# Shaping a nanobody against a Pantoea CdiA-CT domain

The target is a bacterial CdiA-CT RNase A domain-containing protein from Pantoea, and the sequence used here may be one domain of it.

Target sequence: MARPPNAISSFTNIDMAEKSVSDAIKVNKEWIKIWAASRPGHNLNIKYDTGKAIGYSLFRGSQKLTPATKVKVVLKYELYNGKPYYILTAFPEV

Starting nanobody (VHH): DVQLVESGGGLVHPGGSLRLSCAASGRTSRVLIVGWFRQAPGKDREFVAAIHWKSDLTYYADSVQGRFTISRDNDKNSVYLQMNSLKPEDTAVYYCAAGRSVGDLDDEKWYSYWGRGTQVTVSS

Structure prediction before any mutation:
């Protein structure tokens, strides 16, 4: 690890994680399609503001959890069984 | 090989409107995305809006959503930013930027070509 993270984040529960990730992909589906069509050598980070608390962040130096309403989803391009990408990771953001 | 020239900046009162233009020239056939960024004095340059060159798919920063509209006219190789309901915090140099790859829309590294910028000042 070249540098420790400024914050640690976690979803409130797996149901909120799954729904927020699914919604982020749905909202961004046309941008994902454009990105994937270029057969990219780079990941795509998509973002979606759910408008409600779906998780929290604990910033370095703080004892207080900050509610997070946004989700960030990292997609990796890899053509496999006709599918052009998969979700590499996802996490909430403030 | 792609040149971008911004115009339309100026001084406007709060609540006013301005329309910025970005004229693209050179080898534009492989441009995929055009965006606007802005930089206020003493601050980092920040993303404003982007549009896909071949379709009208758009993306906006939260701070301008609903107030600014990005559009394109491919016959004129131009992209526009209509800025309504302007606030003093919109004061910045606005830059047009273009890229031949689609990555994170708000990340400058995906935009290889940049204009010199146009000043927008929102003041009483």
């Amino acid at each position: 690890m070249a540098r420790p993270p400024n914050a640690i984040s976690s979803f409130t529960n797996i149901d909120m994680a799954e729904k927020s990730v699914s919604d982020a992909i749905k909202v961004n589906k046309e941008w994902i399609k454009i990105w994937a069509a270029s057969r990219p050598g780079h990941n795509l980070n998509i973002k979606y503001d759910t408008g409600k608390a779906i998780g929290y962040s604990l910033f370095r130096g703080s004892q207080k959890l900050t509610p997070a309403t946004k989700v960030k989803v990292v997609l990796k391009y890899e053509l496999y069984n006709g599918k052009p990408y998969y979700i590499l990771t996802a996490f909430p953001e403030v | 090989d792609v040149q971008l020239v911004e115009s339309g900046g100026g001084l406007v009162h709060p609540g006013g409107s301005l329309r910025l233009s970005c004229a693209a020239s050179g080898r534009t056939s492989r441009v995929l995305i055009v965006g606007w960024f802005r930089q206020a004095p003493g601050k980092d340059r920040e993303f404003v809006a982007a549009i896909h060159w071949k379709s009208d798919l758009t993306y906006y920063a939260d701070s301008v959503q609903g107030r600014f509209t990005i559009s394109r006219d491919n016959d004129k190789n131009s992209v526009y930013l209509q800025m309504n309901s302007l606030k003093p915090e919109d004061t910045a140099v606005y830059y047009c930027a273009a890229g031949r790859s689609v990555g994170d829309l708000d990340d400058e590294k995906w935009y290889s070509y940049w204009g010199r910028g146009t000043q927008v000042t929102v003041s009483s």

Numbering is sequential along each chain and follows no antibody scheme. The site on the target combines a helix bearing E30, W31, I34 and W35, a loop with H42 and N43, and a strand running from L44 to K47.

The starting binder surrounds target W31 with I33 from CDR1, with H52, L57 and Y59 from CDR2, and with L105 from CDR3. Other CDR3 residues reach the target's loop and strand. All structures here are predicted, and every binding outcome is computed from them rather than measured. Each variant adds mutations to the binder, beginning from the best design so far.

## D106P

What happens to affinity for the target when D106P is introduced into the binder?

Prediction: Affinity falls sharply. In CDR3, D106 forms a salt bridge with target K47, and with proline there the binder cannot be placed reliably. Proline removes the charge and restricts the backbone, and either effect could be responsible.

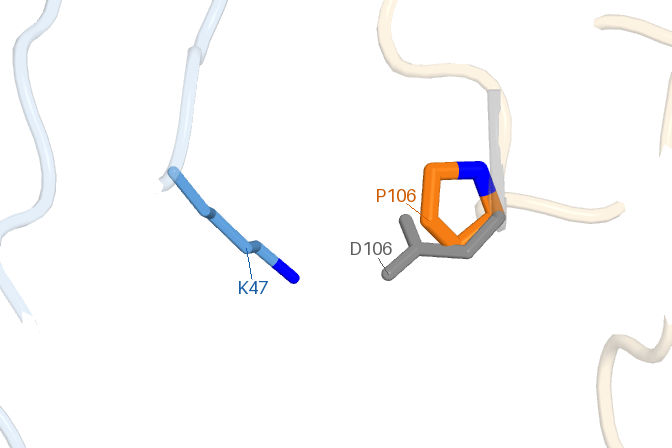
D106P near target K47, overlaid on the earlier pose, with the old side chain gray, the new one orange and target residues blue. Each close-up shows one of several predicted models, with close polar atoms joined by dashes; the discussion ignores those that don't recur across predictions.

## G103E/D104S

Should G103E/D104S be avoided?

Prediction: Yes, binding drops steeply. In CDR3, G103 grazes target H42 and L44, while D104 hydrogen-bonds to both the backbone and side chain of target N45. No convincing complex emerges for the variant. Glutamate may crowd the loop, or serine may be too short to replace aspartate.

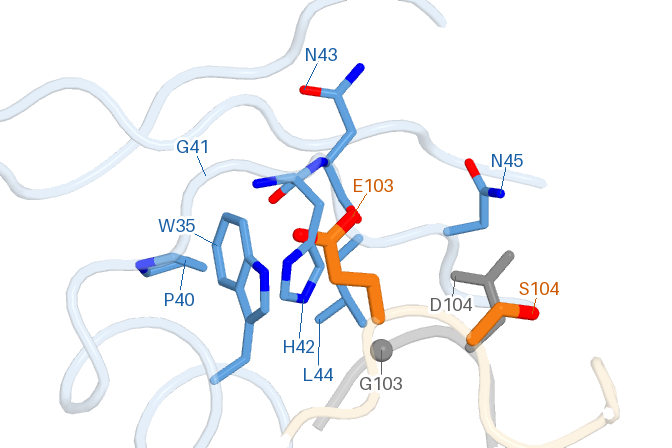
G103E/D104S on the earlier pose, near target H42, N43, L44 and N45.

## V102F/L105W

Does V102F/L105W compromise binding relative to the best design so far?

Prediction: Yes, it compromises it. In CDR3, V102 rests against target I34 and W35, and L105 against target W31. Both replacements are hydrophobic but much larger, and the variant's placement is uncertain, which suggests too little room for at least one ring.

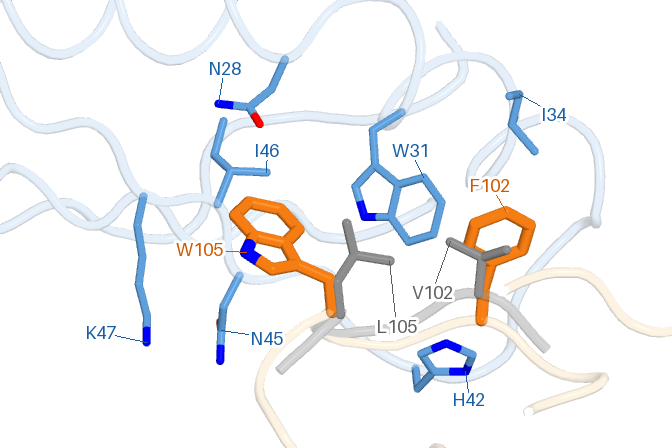
V102F/L105W with target residues including W31, I34 and H42.

## S101K

Does binding to the target get worse or better with the S101K variant?

Prediction: Better, most likely. Serine at this CDR3 position only brushes target H42, whereas lysine lies against it. The gain plausibly comes from reach, since lysine's long hydrocarbon stem can cover a ring that serine hardly meets. S101K is carried forward.

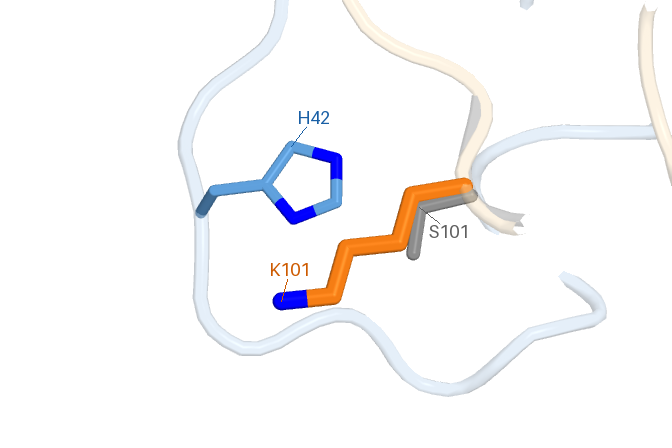
S101K beside target H42.

## H52S/Y59W

For H52S/Y59W, in which direction does binding change, if at all?

Prediction: Downward; binding deteriorates. In CDR2, H52 sits against target W31 and I34, but serine keeps just a glancing contact with I34. Binder W59 meets target W31 as tyrosine does, while a hydrogen bond from the binder's T58 backbone to that residue disappears. Lost packing at 52 is a plausible cause, though it is not tested alone.

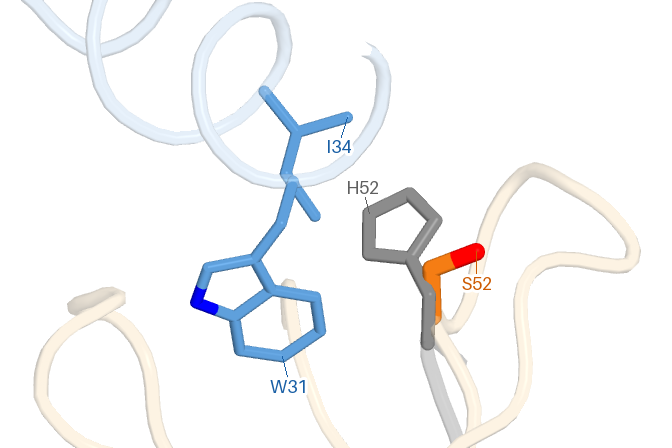
H52S beside target W31 and I34.

## H52W/T58I

What happens to affinity when H52W/T58I is introduced?

Prediction: Affinity falls a long way. The mutations replace H52, which contacts target W31 and I34, and T58, whose backbone bonds to W31. The variant has no dependable binding position. Tryptophan may be too bulky here, or isoleucine may disturb the local shape of CDR2.

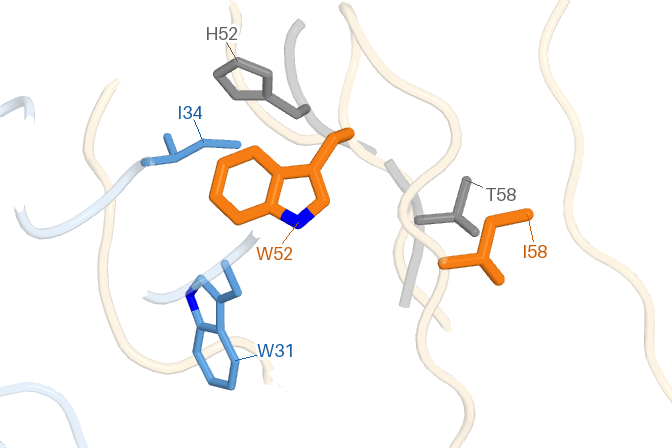
H52W/T58I with target W31 and I34.

## Y59V/D104K

Should Y59V/D104K be avoided?

Prediction: Yes, binding drops greatly. Valine removes the ring that Y59 lays on target W31, and lysine reverses the charge of D104, the partner of target N45. Lysine cannot accept hydrogen bonds as aspartate does, but without a trustworthy model of the complex, either change remains suspect.

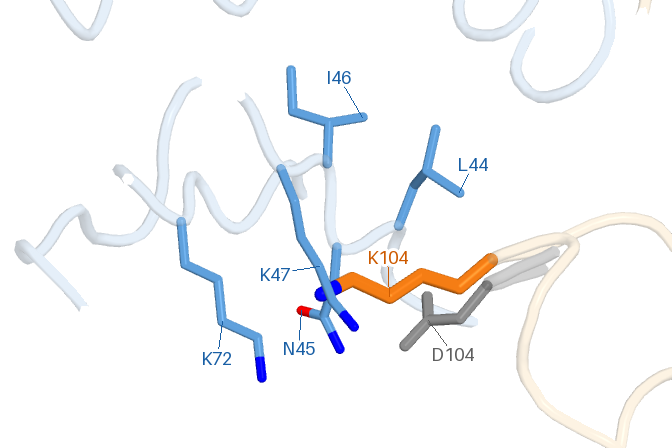
D104K on the earlier pose, near target N45, K47 and K72.

## Y59W/D104L

Does Y59W/D104L compromise binding relative to the best design so far?

Prediction: Yes, severely. Binder position 59, next to target W31, stays aromatic, but leucine at 104 has no polar group to offer target N45. The variant finds no clear docking arrangement. Losing aspartate's hydrogen bonds is a reasonable explanation, although the paired change cannot prove it.

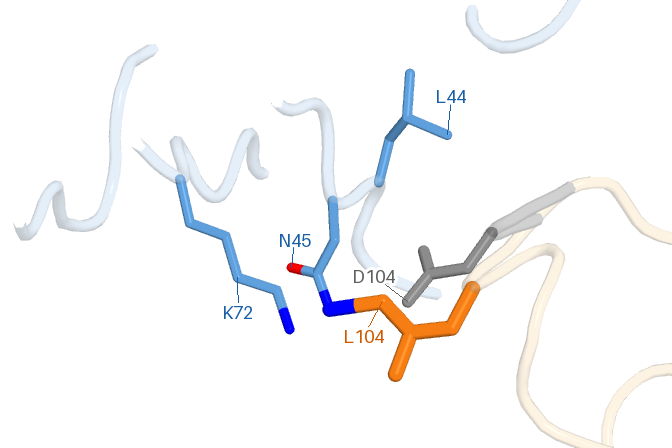
D104L with target L44, N45 and K72.

## L57H/G103S

Does binding get worse or better with L57H/G103S?

Prediction: Much worse, most likely. In CDR2, L57 contacts target E30 and W31, whereas histidine contacts W31 and I34. Binder S103 hydrogen-bonds to the target backbone at N43 and N45.

Elsewhere, binder T58 loses its bond to target W31, and binder V102 loses both its packing against target W35 and its backbone bond to target H42. New hydrogen bonds apparently need not pay off when the surrounding fit is disturbed.

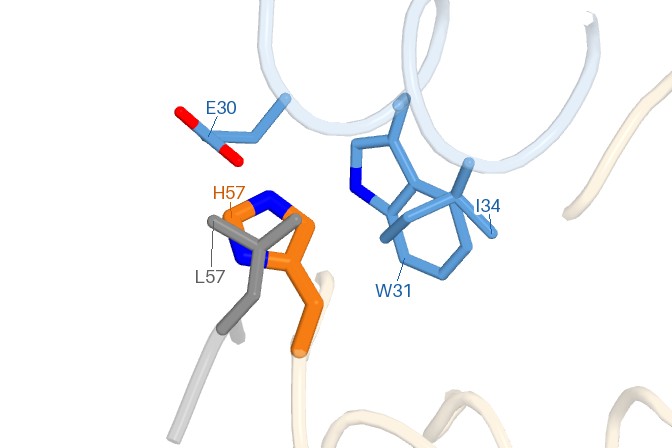
L57H with target E30, W31 and I34.

## L57I/L105F

For L57I/L105F, what is the direction of any change in binding?

Prediction: Downward; binding weakens. Isoleucine at 57 keeps target E30 but gives up W31, while phenylalanine at 105 still meets W31. Binder V102 and G103 gain contacts with that tryptophan, and binder T58 loses its bond to it. The grip seems to shift from CDR2 toward CDR3, at a net cost.

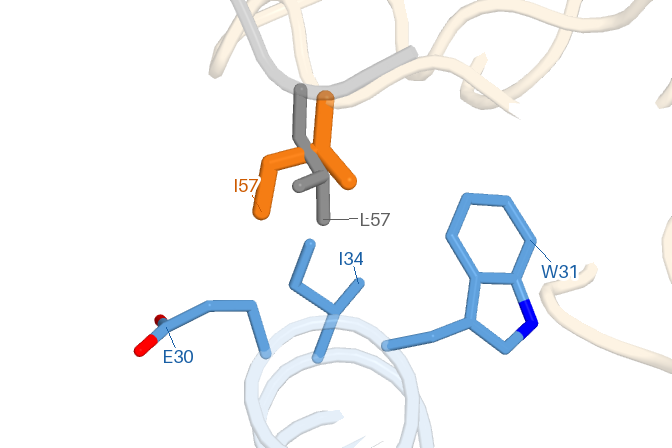
L57I beside target E30, W31 and I34.

## L57D/G103T

What happens to affinity when the binder receives L57D/G103T?

Prediction: Affinity falls steeply, and no reliable complex is obtained. Aspartate puts a negative charge where leucine touches target W31 and the acidic E30, which could cause repulsion. Threonine adds a branched side chain near target H42 and L44, where glycine's flexibility may matter.

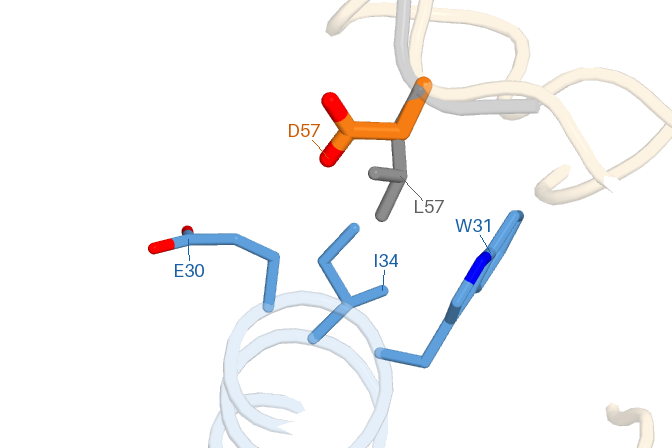
L57D on the earlier pose, with target E30, W31 and I34.

## H52L/G103M

Should H52L/G103M be avoided?

Prediction: Yes, binding drops heavily. Leucine replaces a flat, polar ring against target W31 and I34, and methionine adds a long side chain close to target H42 and L44. Either could spoil the fit, but the binder's position is too uncertain to tell.

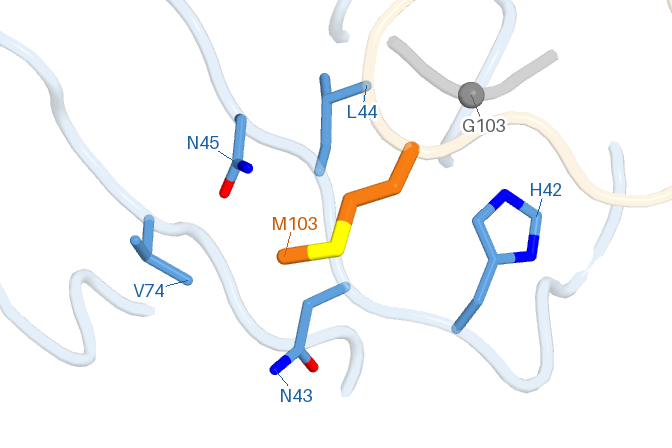
G103M among target H42, N43, L44, N45 and V74.

## Y59E

Does Y59E compromise binding relative to the best design so far?

Prediction: Yes, it does. Glutamate still touches target W31, but the bond from binder T58 to that residue is lost. This single mutation suggests that a charged, flexible side chain is a poorer neighbor for the tryptophan than a broad aromatic ring.

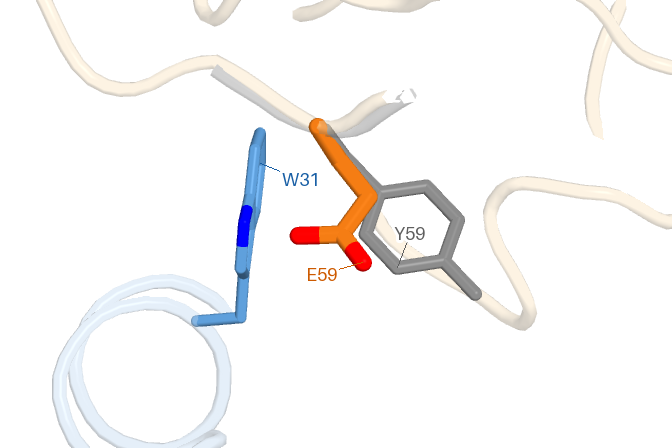
Y59E beside target W31.

## Y59W/D106E

Does binding get worse or better with Y59W/D106E?

Prediction: Better, most likely. Binder W59 keeps target W31 and extends to I46 and K47, while binder E106 preserves the salt bridge to K47. The binder's framework joins in: the Y60 backbone bonds to target K47, and D62 forms a salt bridge with that lysine and leans on target K70. Binder D104 gives up its bond to the backbone of target N45.

Neither mutation can be credited alone, but the result suggests that the earlier Y59W variants suffer from their partner mutations. Both changes are carried forward with S101K.

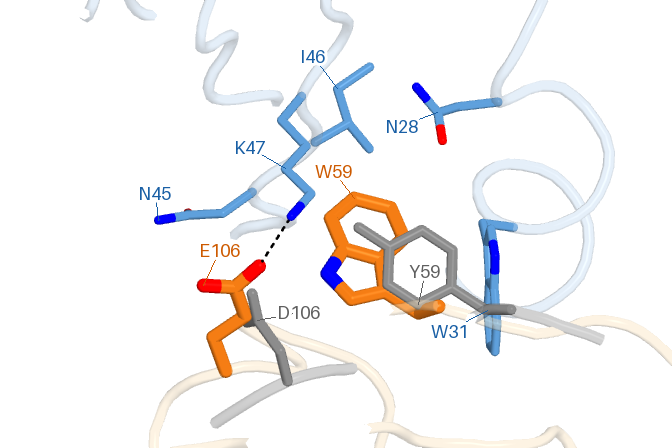
Y59W/D106E with target N28, W31, N45, I46 and K47.

## L57F/E106V

For L57F/E106V, which way does binding move, if at all?

Prediction: Far downward. Valine cannot maintain the salt bridge from E106 to target K47, and phenylalanine may overfill leucine's place against target E30 and W31. The modelled binder settles into no clear position, so both explanations are tentative.

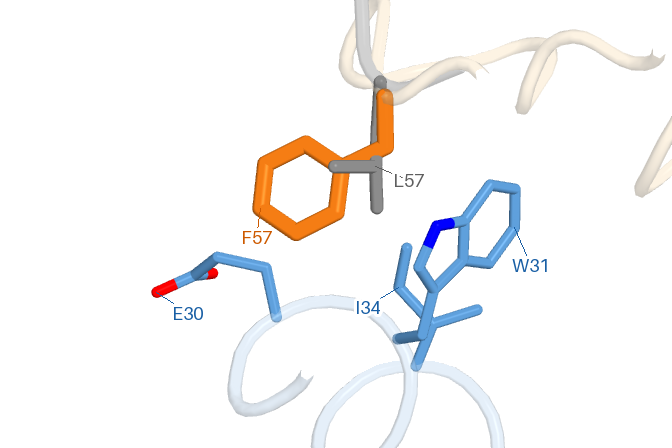
L57F on the earlier pose, near target E30, W31 and I34.

## V31I/I33V

What happens to affinity when V31I/I33V is introduced?

Prediction: Affinity rises. In CDR1, position 31 makes no lasting target contact before or after, and shortening I33 to valine leaves only a faint touch on target W31. Binder V102 also loses contact with target W35. These contacts do not explain the gain. Both mutations join the best design so far.

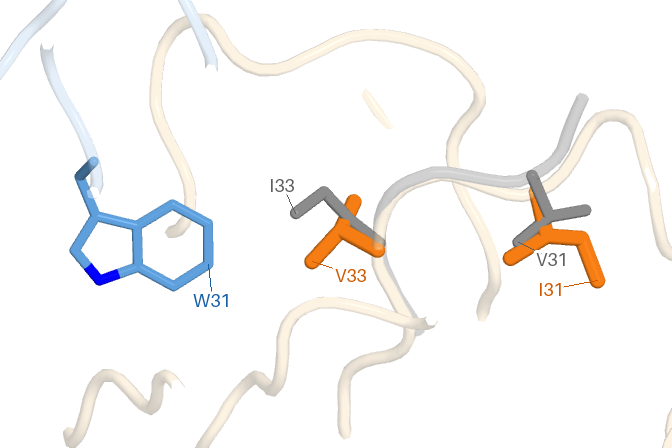
Binder mutations V31I/I33V with target W31.

## H52K/D104E

Should H52K/D104E be avoided?

Prediction: Yes, binding drops sharply. Lysine still lies against target W31 and I34, and glutamate still hydrogen-bonds to target N45. Binder V102 even regains target W35, but the backbone-to-backbone bond between binder G103 and target N45 is lost. The longer acid may push CDR3 off the strand, or lysine's charge may sit poorly on the hydrophobic helix face.

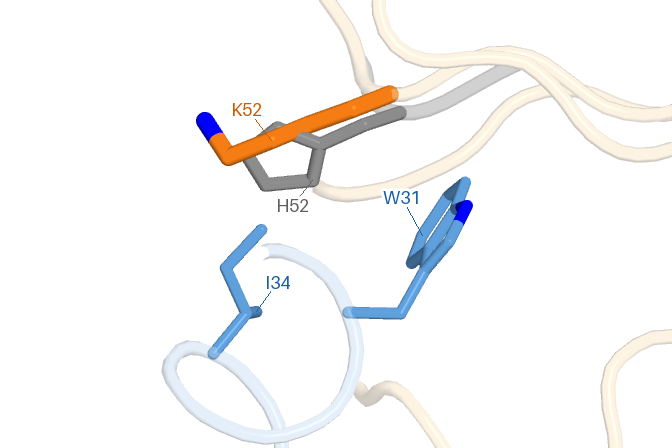
H52K beside target W31 and I34.

## L32F

Does L32F compromise binding relative to the best design so far?

Prediction: Yes, it weakens it. Either side chain at this CDR1 position contacts target I34, and binder V33 and L57 gain packing on the helix. However, binder W59 leaves target I46, and binder Y60 and D62 lose their hydrogen bond and salt bridge to target K47. The larger ring may tip the binder toward the helix and away from the strand.

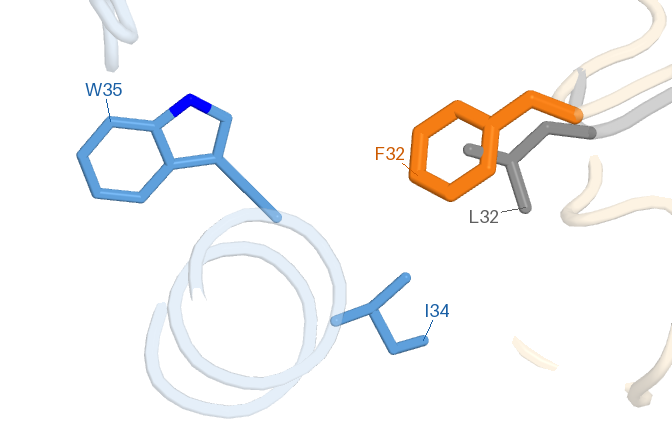
L32F with target I34 and W35.

## The final design

The overall best design carries V31I/I33V/Y59W/S101K/D106E. It is predicted to bind far better than the starting nanobody, with moderate confidence in the modelled interface.

Final sequence: DVQLVESGGGLVHPGGSLRLSCAASGRTSRILVVGWFRQAPGKDREFVAAIHWKSDLTWYADSVQGRFTISRDNDKNSVYLQMNSLKPEDTAVYYCAAGRKVGDLEDEKWYSYWGRGTQVTVSS

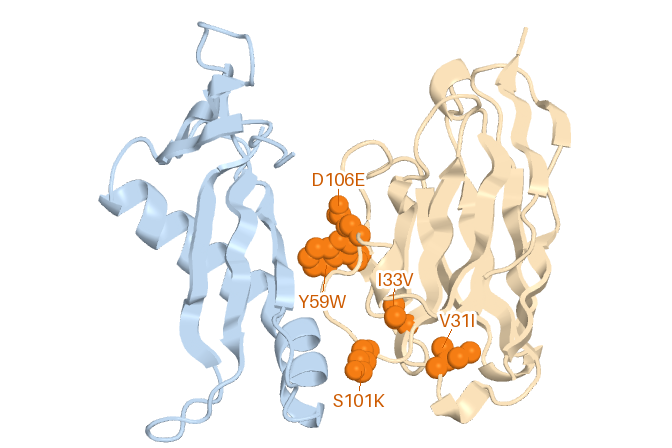
The whole final complex, with the target pale blue, the binder pale orange and the side chains that differ from the start as orange spheres.

## What this target wants from a binder

The predictions favor a close-fitting enclosure around target W31, built from binder H52, L57, W59, V102 and L105, plus the backbone of T58. An aromatic ring suits position 59, where tryptophan spans the target's helix and strand. Histidine remains the choice at 52, as do modest aliphatic side chains at 32, 33, 57, 102 and 105.

Along the target's strand, the predictions favor polar partners: binder G103 and D104 for target N45, and an acid at 106 for target K47, supported by framework Y60 and D62. At the loop, the long side chain of binder K101 joins W110 against target H42.

They disfavor phenylalanine at 32 and glutamate at 59, and they disfavor proline in place of the acid at 106. With less certainty, because these mutations come in pairs, they also argue against replacing binder H52, L57, G103 or D104, or enlarging V102 and L105. The favored designs hold the target's helix and strand together, without trading contact on one for contact on the other.